# Side-chain swaps in a nanobody against an Activator of Hsp90 ATPase homologue

The target is the Activator of Hsp90 ATPase homologue 1/2-like C-terminal domain-containing protein from Planctomycetota.

Target sequence: MKEVRGPVGFSTEIWIGAPLPRVWQLATKGAWLDQFFTTATSGNLDAPGRVRLSWGDIQEEVEVLSSAWEKKTVFRWVAYQLKYATRVTFALKAKPGMTLFSISESGWKRDAAGVESSLHHAIGWTHFLAQLKAFAQFGVQLRG

Starting nanobody, numbered sequentially: EVQLVESGGGLVQAGGSLRLSCVASGIPFSKLNPAWYRQPPGNERDWVATIPKKKLYYADSVKGRFTVSRDNAKNTLYLQMNSLEPEDTATYYCWDGLRDIWGQGTLVTVSS

Here is the predicted structure of the unmutated complex.
């Protein structure tokens, strides 16, 4: 097996039993994110700009770099317990009555701190996917 | 069955005001996550404002000019639109985010 070179990253995804336009709105509008994910969100992830995501007293600043309507949004933020940014991509694909929601993130240095941070983010985004699926399909909030 | 019906649209001069209403039937309004969306001519339908509980949310383009409110006793969502601009011309829709249900829309035309 060849050694992997370059920045550390991950990709994760989930099938959501809801139409793509609905999933896009729920995942990108701060008003909807606050219903299942954040406690406060200062803007939307569907246009370039800065957005603050809050969970009670915890805040994360996000810079949306690009967004393609109902296809993908790309943003960056400072990685957990590090002093540099990683890049996150939300990507959506449809099939009848269903949406594949994919999240990828990359940009960690290949060292112990980078690997640990990447695992923390992978767990967090997997929780987000579960929360999004529950809310989109059933109107259920798993946050708590 | 849940239905949403918008009203209050019309023709107004730039700088003017309108108040839109969205009346829900078939379910108590407290069980909805209602929002206002709008679709300008030739463009996509996009989010304007919502008040899912007590917190107010507005698109940047309408902040300071539009006010969303709700009256659960009347099963009604309101959008007070002040300082209207020609760019606010659109069909305005009420949407329940929990059930993905739309009203029929009400047309707002802002003339210069």

All structures and binding changes here are computer predictions, not laboratory measurements.

## 1. Gly97Ser + Leu98Val + Asp100Leu

In the binder's CDR3, Asp100 and the Gly97 backbone contact target Arg22, while Leu98 rests against target Phe135. The modelled interface deteriorates sharply, leaving no reliable binding pose. Removing a negative charge beside arginine may contribute, but the swaps are not separated.

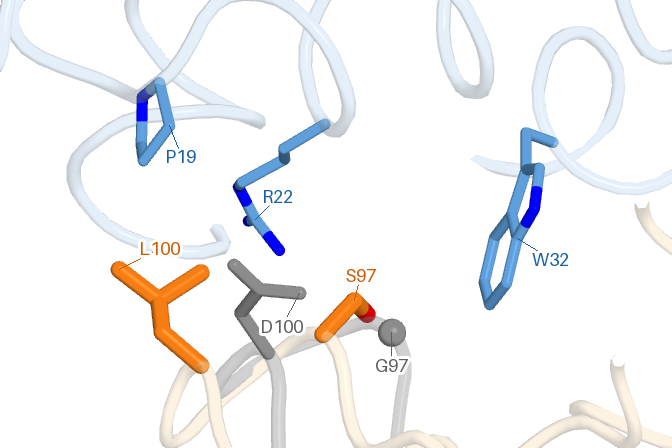
Asp100Leu and Gly97Ser near target Arg22 and Trp32, with old side chains gray, new ones orange and target residues blue. Throughout, dashed lines are the polar contacts of just the one model drawn; a bond that most other predictions lack is treated as absent in the text.

## 2. Lys55Tyr

Lys55 in CDR2 forms a salt bridge with target Asp34. With tyrosine, the modelled interaction gets much weaker and the pose uncertain. A bulky, neutral ring probably suits this acidic spot less than a flexible amine does.

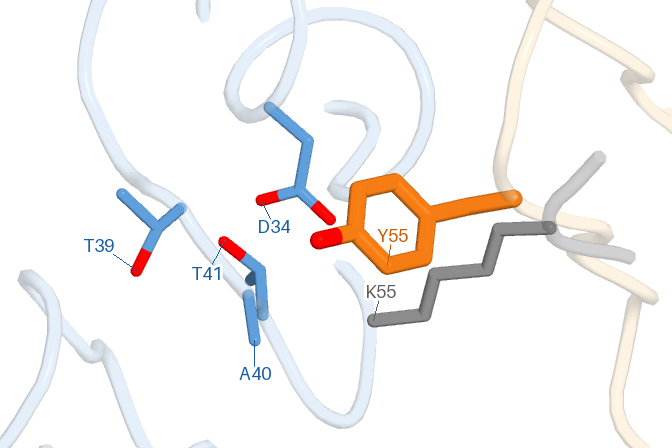
Lys55Tyr overlaid on the earlier pose, near target Asp34 and Thr41.

## 3. Ala35Val

Ala35 in CDR1 lies against target Trp32. This swap makes the modelled interface deteriorate severely. The mutant cannot be placed reliably, perhaps because a branched side chain has no room beside the indole.

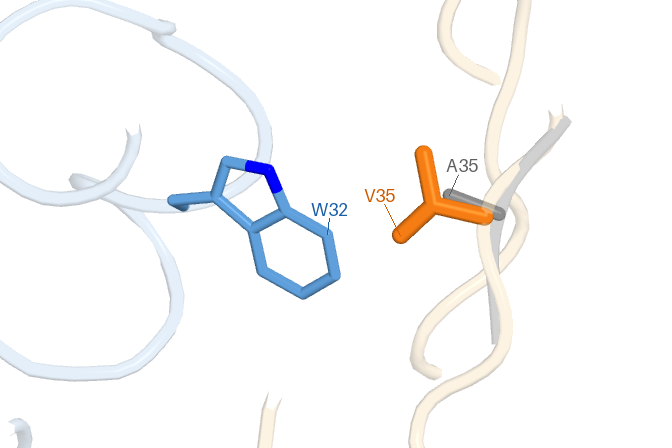
Ala35Val overlaid on the earlier pose, beside target Trp32.

## 4. Thr50Asp + Pro52Arg

In CDR2, Thr50 grazes target Ala31 and Trp32, and Pro52 meets target Gln35. The modelled interaction becomes far weaker, with no dependable contacts. Burying either new charge could be costly.

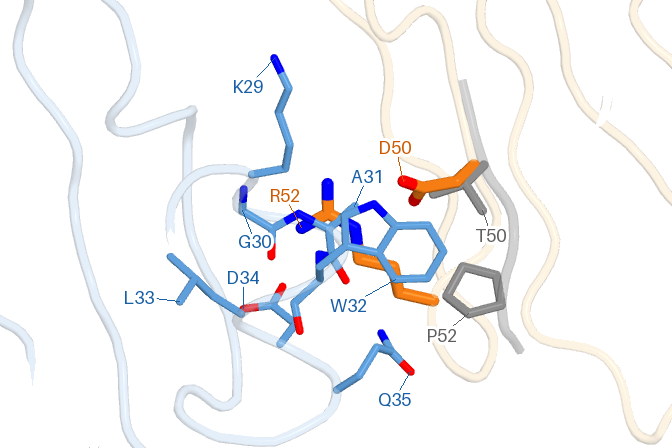
Pro52Arg and Thr50Asp overlaid on the earlier pose, near target Ala31, Trp32 and Gln35.

## 5. Ala35Val + Trp95Ile + Arg99Trp

Binder Ala35 and CDR3's Trp95 both touch target Trp32; binder Arg99 has no steady partner. The modelled interface deteriorates greatly, and no clear pose emerges. Ala35Val is damaging by itself, so its companions cannot be judged.

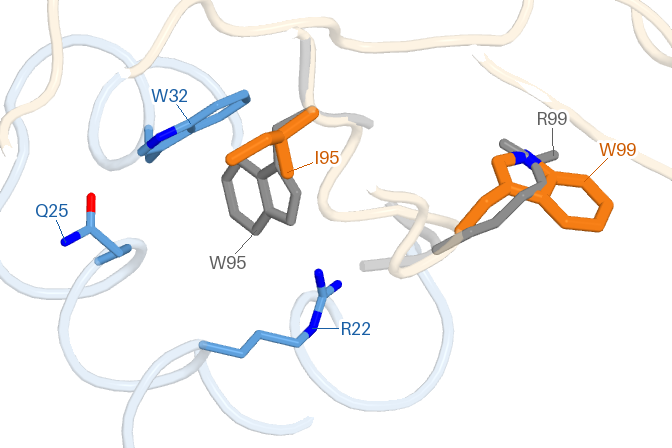
Trp95Ile and Arg99Trp overlaid on the earlier pose, near target Arg22, Gln25 and Trp32.

## 6. Asn33Asp + Ala35Gly + Thr50Ser

CDR1's Asn33 and Ala35 lean on target Trp32, which binder Thr50 only brushes. A much weaker modelled interaction results, with an unsettled pose. Removing methyl groups or adding charge around the indole may be responsible. The starting nanobody remains the best design so far.

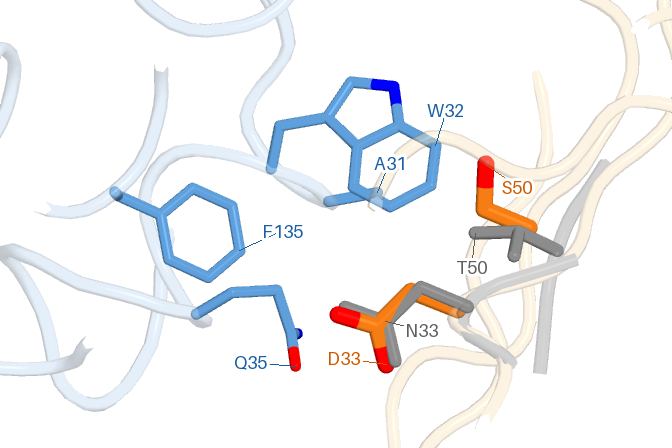
Asn33Asp and Thr50Ser overlaid on the earlier pose, near target Ala31, Trp32 and Gln35.

## 7. Pro34Ile + Leu98Ile

Pro34 in CDR1 makes no lasting target contact, whereas binder Leu98 touches target Phe135. The modelled interface improves, and both swaps carry forward.

Ile98 keeps that contact and adds a backbone hydrogen bond to target Arg22; Ile34 finds no steady partner. Binder Trp47, Tyr57 and Trp95 gain contacts, while binder Ala35 and Pro52 lose theirs. The loops may settle differently, though neither swap can be credited alone.

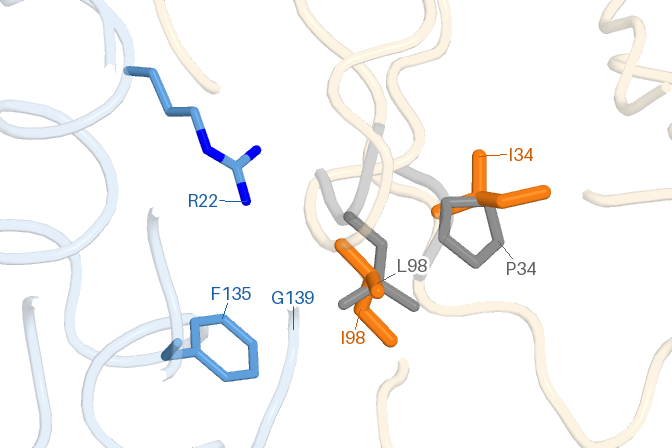
Leu98Ile and Pro34Ile with target Arg22, Phe135 and Gly139.

## 8. Gly97Ile

Binder Gly97 hydrogen-bonds to target Arg22 through its backbone. With isoleucine, the modelled interaction gets far stronger, making this the best design so far.

Ile97 retains the bond and nestles against target Arg22, Leu26 and Trp32, probably filling a hydrophobic space that glycine leaves empty. Among other shifts, binder Ala35 regains target Trp32 as binder Trp95 loses it.

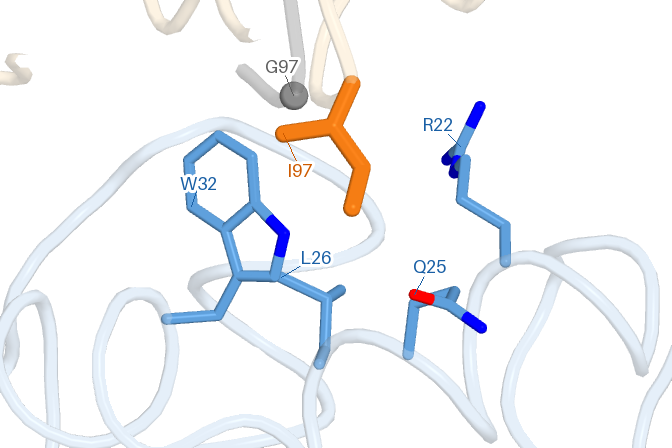
Gly97Ile among target Arg22, Gln25, Leu26 and Trp32.

## 9. Pro52Leu + Tyr57Phe + Ile98Val

Binder Pro52 touches target Gln35, CDR2's Tyr57 hydrogen-bonds to target Asp34, and binder Ile98 meets target Phe135 and Gly139. The modelled interface deteriorates steeply, leaving no trustworthy pose. Loss of the tyrosine hydroxyl is one plausible cause; altered packing at 52 or 98 is another.

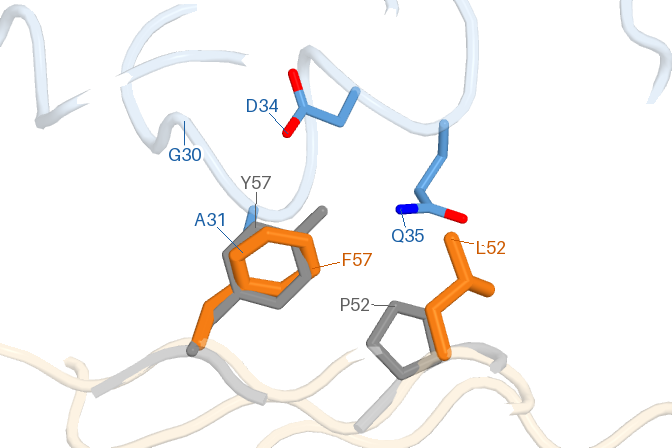
Tyr57Phe and Pro52Leu overlaid on the earlier pose, near target Asp34 and Gln35.

## 10. Pro52Asn

Binder Pro52, resting on target Gln35, now changes alone. The modelled interaction gets stronger, and the swap is kept.

Asn52 still touches Gln35, which gains a hydrogen bond from binder Asn33, although the binder's Lys55 salt bridge lapses. A polar, less constrained residue may help the loops fit around the glutamine.

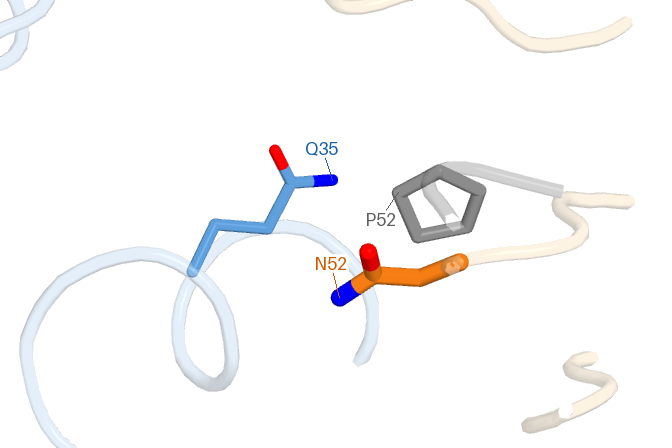
Pro52Asn beside target Gln35.

## 11. Phe29Leu + Asn33Tyr + Lys54Gly

Binder Asn33 contacts target Trp32 and Gln35; Phe29 in CDR1 and Lys54 in CDR2 lack steady partners. The modelled interface improves, so all three swaps stay.

Tyr33 spans target Trp32, Gln35 and Phe135 and hydrogen-bonds to target Gln141. Framework Asp46 also gains a hydrogen bond to target Gln25. Since Leu29 and Gly54 remain unengaged, tyrosine's reach is the likeliest explanation, though it is not tested alone.

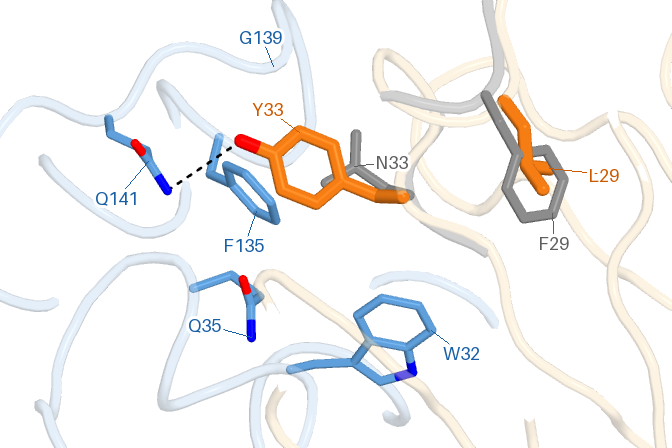
Asn33Tyr and Phe29Leu with target Trp32, Gln35, Phe135 and Gln141.

## 12. Ile34Tyr + Thr50Ser + Tyr57Glu

Binder Ile34 skims target Trp32, and binder Thr50 touches target Ala31. Binder Tyr57 covers target Gly30, Ala31 and Asp34. The mutant's modelled interaction is much weaker and its placement unreliable. Glutamate gives up the ring and may repel Asp34, although the other swaps could contribute.

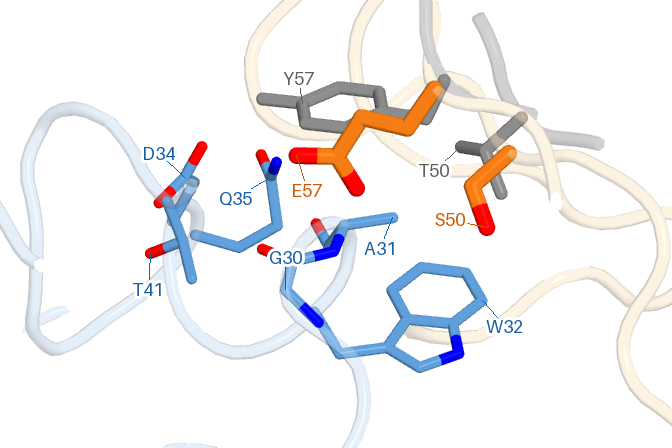
Tyr57Glu and Thr50Ser overlaid on the earlier pose, near target Gly30, Ala31 and Asp34.

## 13. Ile97Ser

Binder Ile97 sits against target Arg22, Leu26 and Trp32. Serine makes the modelled interface deteriorate drastically, and the pose becomes uncertain. It could still offer the backbone hydrogen bond, so the missing hydrophobic bulk is the likely cause.

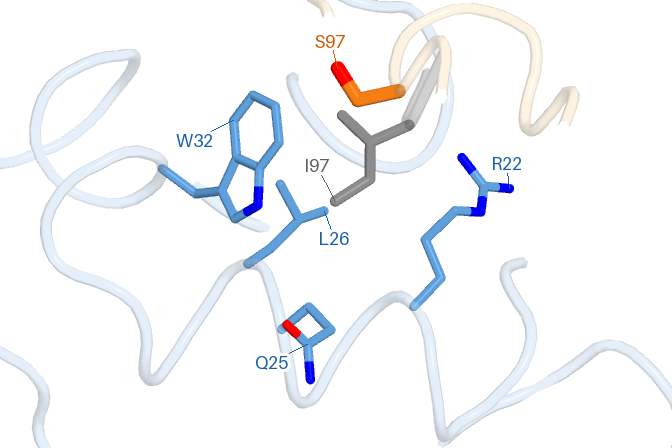
Ile97Ser overlaid on the earlier pose, among target Arg22, Leu26 and Trp32.

## 14. Asn52Ser

In the best design so far, Asn52 both touches and hydrogen-bonds to target Gln35. The modelled interaction is essentially unchanged, and asparagine stays. Serine preserves the hydrogen bond, suggesting that a small polar side chain suffices.

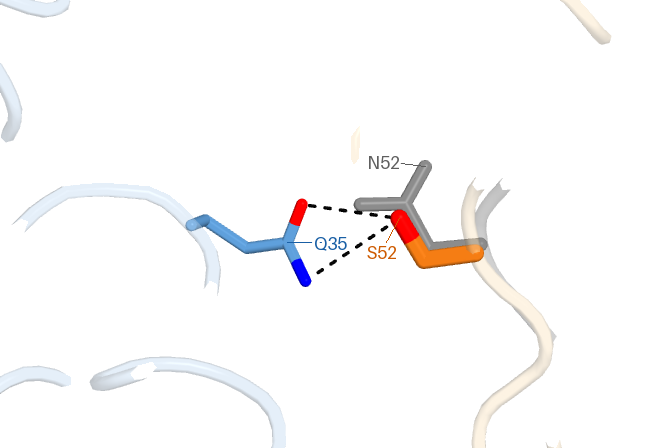
Asn52Ser beside target Gln35.

## 15. Tyr33Lys + Tyr57Asp + Ile98Leu

Binder Tyr33 and Ile98 share target Phe135, while binder Tyr57 hydrogen-bonds to target Asp34. The modelled interaction gets far weaker, with no credible pose. Replacing two contacting rings with charges probably matters more than restoring leucine, but their effects are entangled.

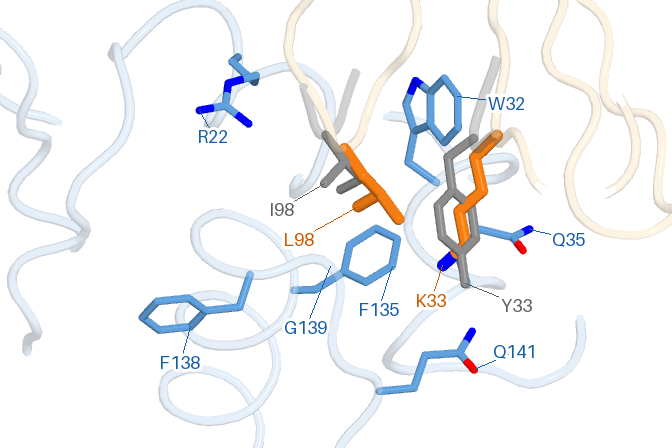
Ile98Leu and Tyr33Lys overlaid on the earlier pose, near target Trp32, Phe135 and Gln141.

## What this target wants from a binder

Mutant 11 is the best overall, with a confidently modelled interface far better than the starting one. It carries Phe29Leu + Asn33Tyr + Pro34Ile + Pro52Asn + Lys54Gly + Gly97Ile + Leu98Ile.

Final sequence: EVQLVESGGGLVQAGGSLRLSCVASGIPLSKLYIAWYRQPPGNERDWVATINKGKLYYADSVKGRFTVSRDNAKNTLYLQMNSLEPEDTATYYCWDIIRDIWGQGTLVTVSS

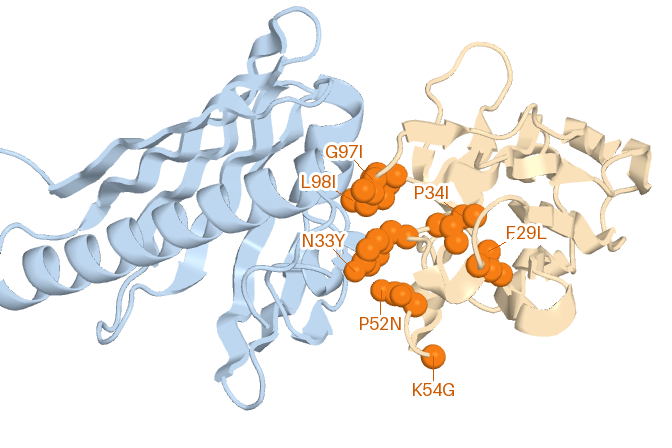
The final complex, with the target pale blue, the binder pale orange and side chains that differ from the start as orange spheres.

The predictions favor hydrophobic coverage of target Leu26, Trp32 and Phe135. The clearest evidence supports isoleucine at binder position 97 and a small alanine at 35. Binder Tyr33 and Ile98 extend this coverage, though each arrives alongside other swaps.

Around that center, the models favor polar partners: asparagine or serine at binder position 52 for target Gln35, and binder Lys55 and Tyr57 for target Asp34. In the final model, binder Lys55, Asp100 and Asp46 form salt bridges with target Asp34, Arg22 and Lys29, respectively. Framework Tyr37, Glu44 and Trp47 also make contacts, but are never varied.

On the binder, the predictions argue directly against valine at 35, tyrosine at 55, and serine or glycine at 97. Less certainly, because the evidence comes from combined swaps, they discourage introducing charges at 33, 50, 52 and 57.